Client: The target is a DUF1330 domain-containing protein from Alphaproteobacteria: MAAYLVATVTITDPAPFAEYARGIAGLAERFGGEAVVKGIVTDFVEGSGDPQERVVVTRFPDMASARGYLDSPEYGAAKAHREGAATATIRLIDAPA

The starting antibody Fv, each chain numbered sequentially, is: VH: QVQLQESGPGLVKPSETLSLTCTVSGFSVSKGYWHWVRQAPGKGLEWLGVIYIAGDSRYNTPFTSRLTISVDTSKNQFSLKLSSVTAADTAVYYCARETILPFGHWGQGTLVTVSS VL: EIVLTQSPDFQSVTPKEKVTITCRASQSVRIFLHWYQQKPDQSPKLLIKHSSTLLSGIPSRFSGSGSGTDFTLTINSLEAEDAATYYCQQSFYLELTFGQGTKLEIK

Computed backbone of the complex, before any changes:
């Protein structure tokens, strides 16, 4: 079983969001994370959302690794820059690799 | 496959700067987490610091004023500078690569003696 | 700083006996606690990663357990070549720390 971190993000203030992005660069990889999807939503087939909504899916070797990344002090420090600069929904999924 | 090798002077005078280089083969130094660890004679392992290419380094708190870790991507090397050394800095110095958290690759270690 | 406290500091043991070494962390490190073996004049060798995962090539007499703050390294039937110093190490916090070491000697 692998763990998938699924993030949907809408950026409202690009400068502090860039600080967040810089702060997490390479951090998921430290915990074995590997980006498998990264993109801006091109079409809302059903439902609605922000036209600039982004989706990032990161695969980790297991749930403990994904939780380790999210709980890390480094992630927490970077996350502070995201407050007020983006809205985000982040989900963890336990699924076959 | 991934190999690390420390190099530098084995003798350094008190108050001078200890300078070591770790040469990396089999993996790009521009990725990953690269550590320095030392061991004084008869003592335990002491973590010194880490560099990762995202522009950040972290140093063990007692060393923050004296320690610099840097990377040279063109030579695939990373380096240690420890200023104002004393006899207490006499140790075997290891470079190491973090492999999904633990240190899976270590250099052979190099003894640095601080003496007049 | 996360302090790792090993017990015992030193133990003289008889071959084929079971040896247990403990490591206690001052705060939870989840499962990100690792064990190394170091013989005289050698680099440390990674034995167990992530609390309980045995590295390829390490004898099955070695095992690890624990999570959070309390961790154990076990050698089920000690061999003479297991005489060494053993270190635990946490990597959950980026300011990494090692335990003080446990030296095992064979009687």

Consultant: All structures and binding outcomes here are computed predictions, not measurements.

Client: The first trial is light Y93R, replacing a tyrosine that rests against target Pro73. What happens?

Consultant: It ranks far worse, and the complex cannot be modelled reliably. A flexible, charged arginine probably suits the proline surface less than a ring does.

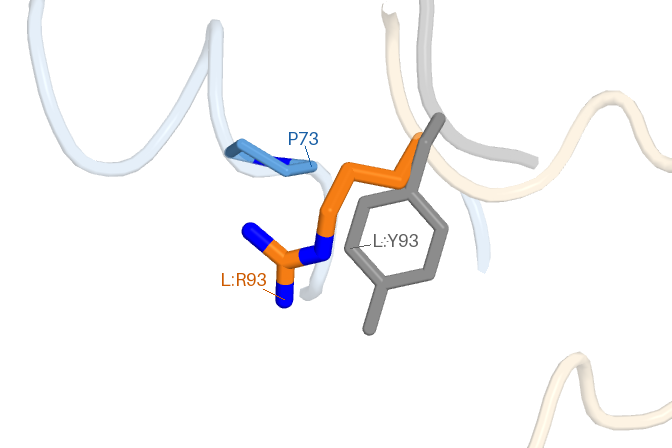
Light Y93R beside target Pro73, overlaid on the parent's pose, with the old side chain gray, the new orange and the target blue. The close-ups each come from a single predicted structure, whose polar contacts are dashed; the text goes by what most predictions agree on, which may be fewer bonds.

Client: What about heavy L101K with light I31R+F92L+L94I? On the target, Leu101 touches Arg30 and Phe31, Ile31 meets Ala64, Phe92 covers Gly68 and Asp71, and Leu94 meets Glu74.

Consultant: It scores far below the parent, without a dependable pose. Putting charges at two hydrophobic contacts may be costly.

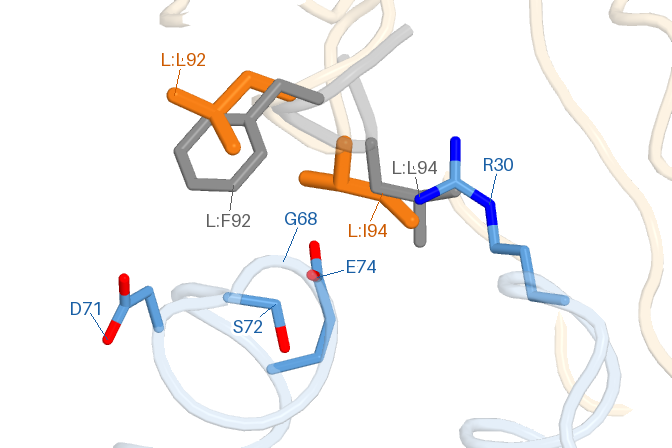
Light F92L+L94I overlaid near target Arg30, Gly68, Asp71 and Glu74.

Client: And heavy R58K+E98Y with light I31N+S91W? Heavy Arg58 and Glu98 form salt bridges with target Glu74 and Arg30, respectively. Light Ile31 touches target Ala64, and light Ser91's backbone hydrogen-bonds to target Arg30.

Consultant: This is expected to hurt greatly. The new contacts are uncertain, but target Arg30 plausibly loses its charge partner and becomes crowded.

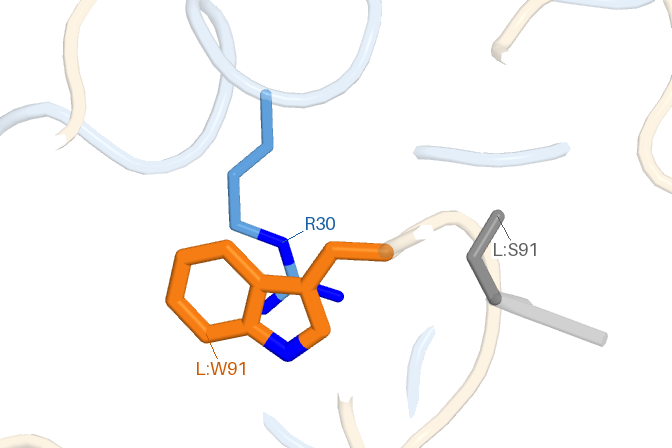
Light S91W beside target Arg30.

Client: Next is heavy Y33D with light F92M+L94Y+L96D. Heavy Tyr33 and, faintly, light Leu96 touch target Arg30; light Phe92 and Leu94 cover target Gly68, Asp71 and Glu74.

Consultant: It ranks far worse, with no trustworthy placement. Extra acids near an arginine may not make up for lost packing.

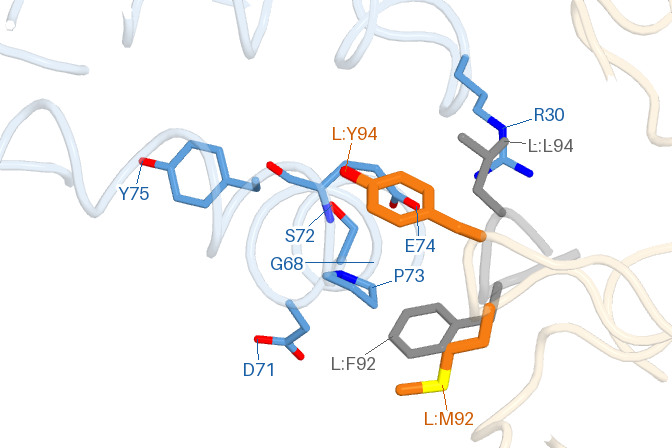
Light F92M+L94Y overlaid near target Arg30, Gly68, Asp71 and Glu74.

Client: How about heavy Y33F with light S51A+Y93S+L94R? Light Ser51 has no stable contact; the others touch target Arg30, Pro73 and Glu74, respectively.

Consultant: The modelled interaction gets much stronger, and this becomes the parent. Heavy Phe33 lies against target Glu29 and Arg30. Light Ser93 and the light Arg94 backbone hydrogen-bond to target Glu74, while Arg94 also reaches target Leu27 and Arg30. These gains may outweigh losing heavy Arg58's salt bridge, though no swap can be credited alone.

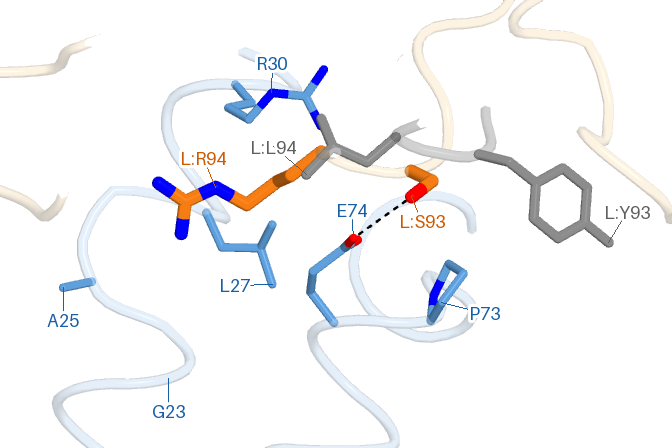
Light Y93S+L94R near target Leu27, Arg30, Pro73 and Glu74.

Client: Then heavy E98Y with light R30N+R94Y+L96N? Heavy Glu98 and light Arg94 engage target Arg30, which light Leu96 grazes. Light Arg30 pairs with target Asp71.

Consultant: It scores far below the parent and has no reliable pose. Removing both salt bridges could contribute.

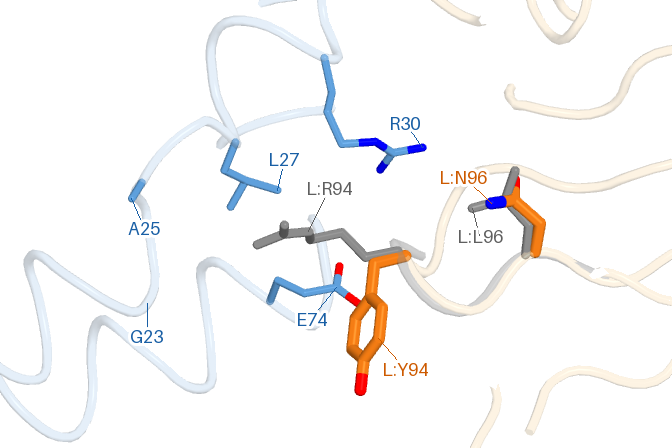
Light R94Y+L96N overlaid near target Leu27, Arg30 and Glu74.

Client: What of heavy Y52F+I53A+D56K with light R94L? Heavy Tyr52 touches target Gly26, heavy Ile53 and Asp56 lack steady contacts, and light Arg94 meets target Leu27, Arg30 and Glu74.

Consultant: It ranks better and is carried forward. Heavy Phe52 stays on target Gly26, heavy Lys56 hydrogen-bonds to the backbone of target Arg22 and Ala25, and heavy Arg58 regains target Glu74. Lysine suits backbone carbonyls, which may help. Light Leu94 keeps the backbone bond to target Glu74, so that bond needs no arginine.

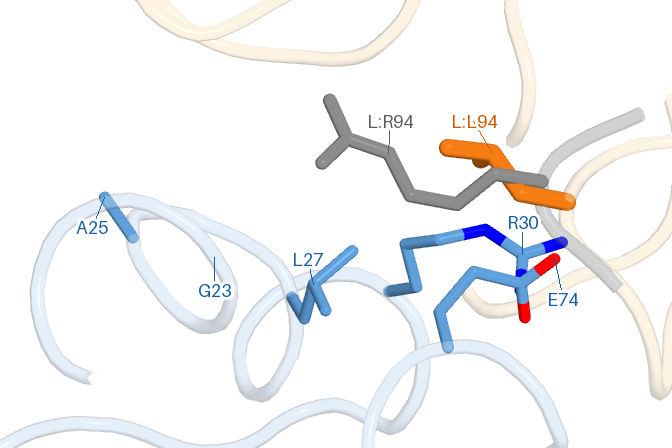
Light R94L near target Leu27, Arg30 and Glu74.

Client: And heavy E98Y+L101R with light R30T+S91R? Light Arg30 pairs with target Asp71; the other three engage target Arg30.

Consultant: This is predicted to impair binding severely, leaving the pose unresolved. Two new arginines and a missing acid would probably repel target Arg30.

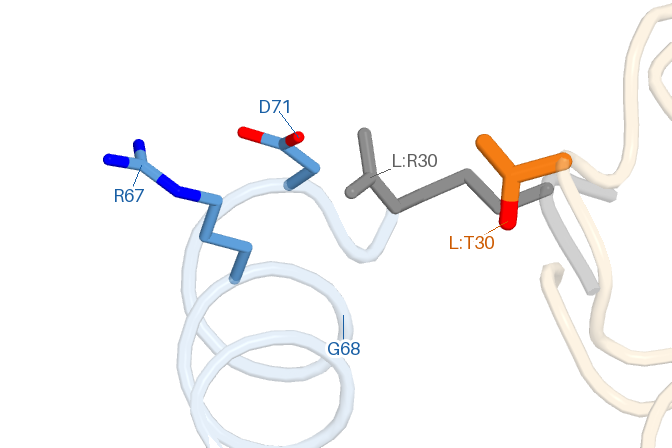
Light R30T overlaid near target Arg67, Gly68 and Asp71.

Client: What does heavy F33D do alone? The ring lies against target Glu29 and Arg30.

Consultant: It ranks far worse, with no credible placement. Aspartate gives up the ring's broad surface and may be repelled by target Glu29.

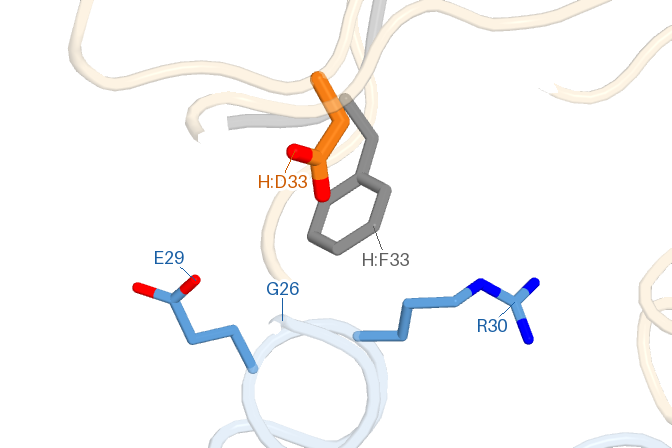
Heavy F33D overlaid near target Gly26, Glu29 and Arg30.

Client: Next is heavy F52R+R58K+L101I with light F32P. In order, these contact target Gly26, Glu74, Arg30 with Phe31, and Phe31 with Gly68.

Consultant: It scores far below the parent. The contacts are unclear, but two aromatic faces disappear, and proline may distort its loop.

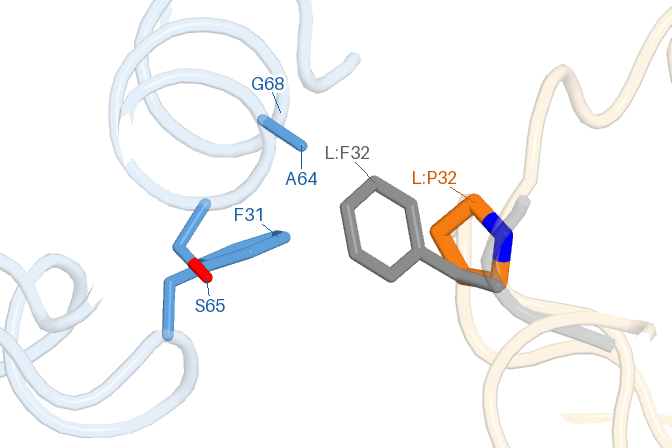
Light F32P overlaid near target Phe31, Ala64, Ser65 and Gly68.

Client: How about heavy R58Q+L101D with light R30P+F92W? The arginines pair with target Glu74 and Asp71, heavy Leu101 meets target Arg30 and Phe31, and light Phe92 covers target Gly68 and Asp71 through Pro73.

Consultant: It is expected to hurt badly, and no clear pose emerges. Placing an acid against target Phe31 is one of several possible causes.

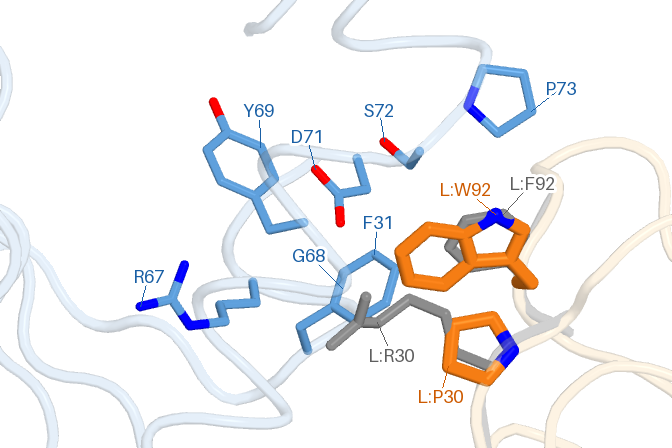
Light R30P+F92W overlaid near target Phe31, Arg67, Gly68, Asp71 and Pro73.

Client: And heavy A54E, where alanine has no lasting target contact?

Consultant: It scores above the parent and replaces it. The glutamate makes no lasting contact either. Light Arg30 now touches target Arg67, but the contacts do not really explain the gain.

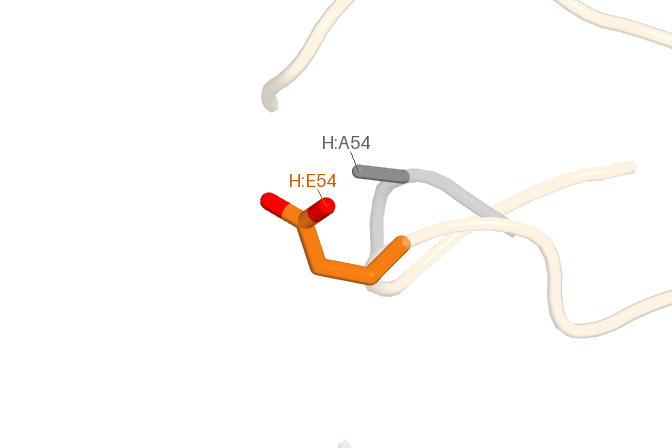
Heavy A54E, with no target residue close enough to draw.

Client: What about heavy F52W, at the ring resting on target Gly26?

Consultant: The modelled interaction gets weaker. Tryptophan hydrogen-bonds to target Ala25's backbone, but heavy Lys56 loses its bonds to target Arg22 and Ala25. The larger ring may displace the lysine.

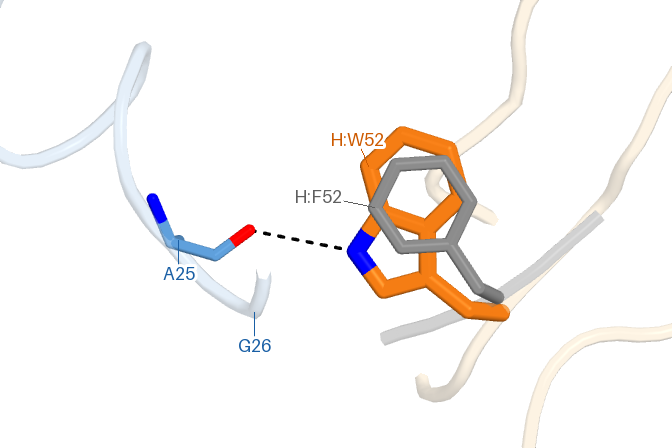
Heavy F52W beside target Ala25 and Gly26.

Client: And heavy F52H, at that same contact?

Consultant: That ranks far worse, with the pose in doubt. Smaller and more polar, histidine probably covers the glycine less well.

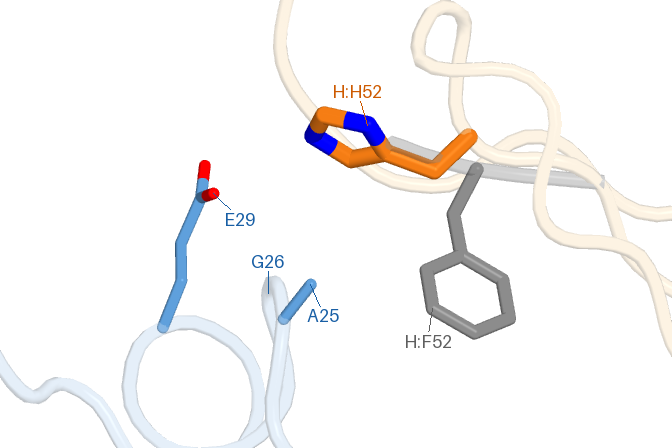
Heavy F52H near target Ala25, Gly26 and Glu29.

Client: Then heavy L101Y with light S91G? The leucine touches target Arg30 and Phe31; the serine's backbone bonds to target Arg30.

Consultant: The pair is predicted to impair binding greatly. Light Gly91 keeps the bond, but heavy Tyr101 has no stable contact, and heavy Phe52 leaves target Gly26. Tyrosine may not fit, though glycine could also loosen its loop.

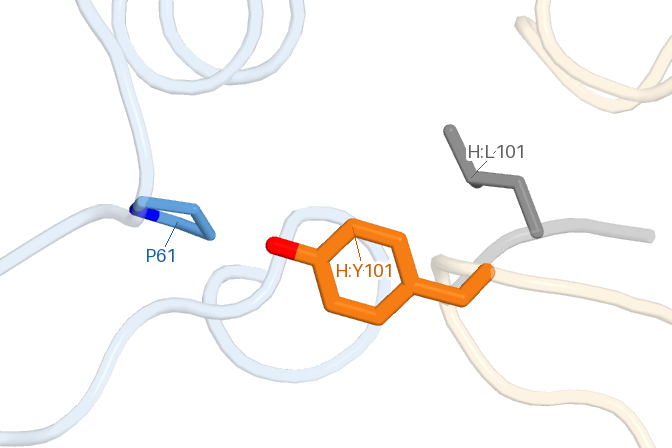
Heavy L101Y with target Pro61, the parent overlaid on the new pose.

Client: What about light S91K alone, at that backbone bond to target Arg30?

Consultant: It scores far below the parent and cannot be placed reliably. A long, positive side chain likely crowds or repels the target arginine.

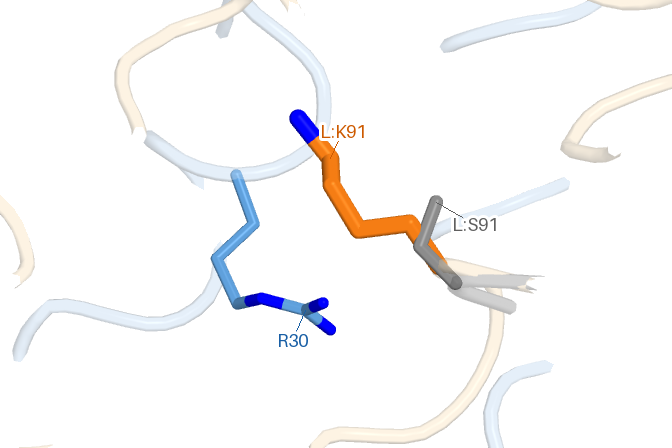
Light S91K beside target Arg30.

Client: Next is light R30S+L96V. Light Arg30 touches target Arg67 and pairs with target Asp71; light Leu96 grazes target Arg30.

Consultant: This is expected to help, and it becomes the parent. Light Ser30 makes no steady contact, and light Val96 still only brushes target Arg30. The salt bridge appears dispensable, but the contacts leave the gain unexplained.

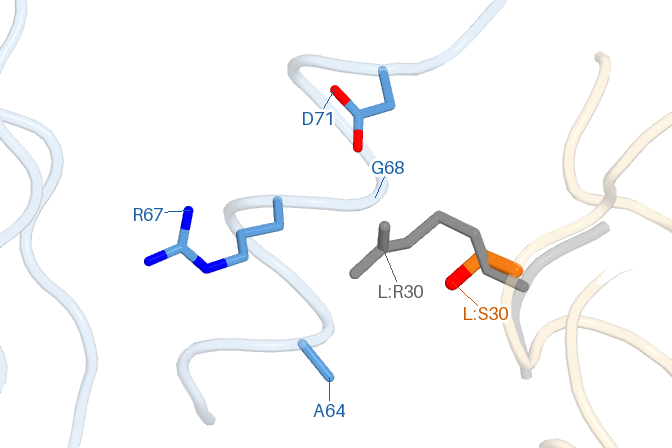
Light R30S near target Ala64, Arg67, Gly68 and Asp71.

Client: And light L55E+S91G+S93E+E95P? Leu55 has no stable contact, Ser91 bonds to target Arg30, Ser93 touches target Pro73 and bonds to target Glu74, and Glu95 grazes that glutamate.

Consultant: The modelled interaction gets much weaker. Light Gly91 keeps its bond and light Glu93 still touches target Pro73, while light Glu55 and Pro95 make no steady contact. Target Glu74 loses its hydrogen bonds to light positions 93 and 94, perhaps through charge repulsion or a loop reshaped by proline.

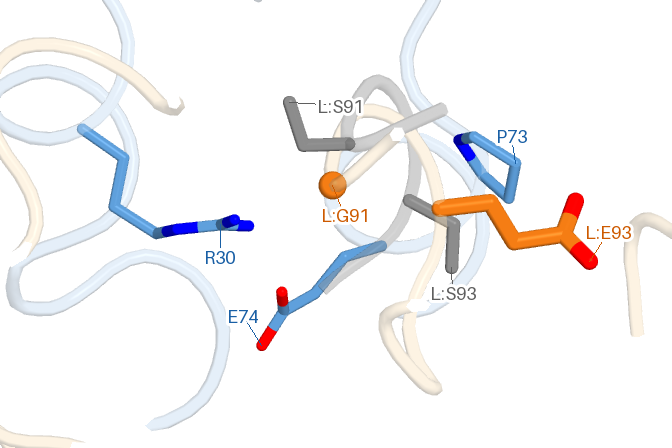
Light S91G+S93E near target Arg30, Pro73 and Glu74.

Client: Which design ranks best overall?

Consultant: The one carrying heavy Y33F+Y52F+I53A+A54E+D56K and light R30S+S51A+Y93S+L96V. It ranks far better than the start, with a confidently predicted interface: VH: QVQLQESGPGLVKPSETLSLTCTVSGFSVSKGFWHWVRQAPGKGLEWLGVIFAEGKSRYNTPFTSRLTISVDTSKNQFSLKLSSVTAADTAVYYCARETILPFGHWGQGTLVTVSS VL: EIVLTQSPDFQSVTPKEKVTITCRASQSVSIFLHWYQQKPDQSPKLLIKHASTLLSGIPSRFSGSGSGTDFTLTINSLEAEDAATYYCQQSFSLEVTFGQGTKLEIK

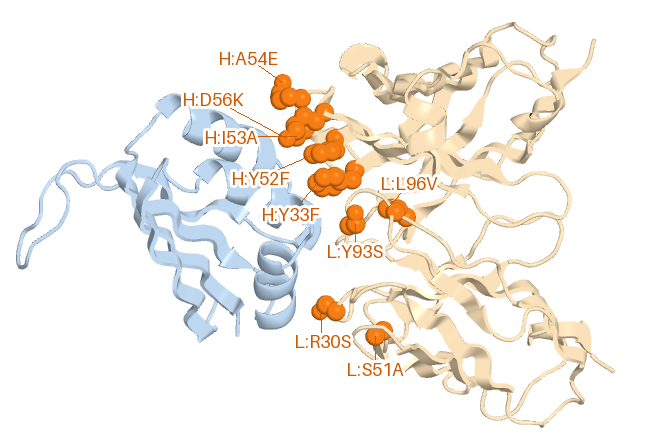
The final complex, target pale blue and binder pale orange, with side chains that differ from the start as orange spheres.

Client: So what does this target want?

Consultant: The predictions favor surrounding target Arg30 with an acid at heavy 98, a backbone bond from light Ser91, and hydrophobic support from heavy Phe33, heavy Leu101 and light Leu94. Target Phe31 takes nonpolar partners: heavy Ile100 and Leu101, and light Phe32 and Phe92. Target Glu74 is served by heavy Arg58, light Ser93 and the light Leu94 backbone. At target Gly26, heavy Phe52 is preferred to tryptophan or histidine, with heavy Lys56 bonding to the nearby backbone.

They disfavor aspartate at heavy 33, lysine at light 91 and arginine at light 93. Replacing heavy Glu98 or Leu101 also looks risky, though that evidence comes only from combined swaps.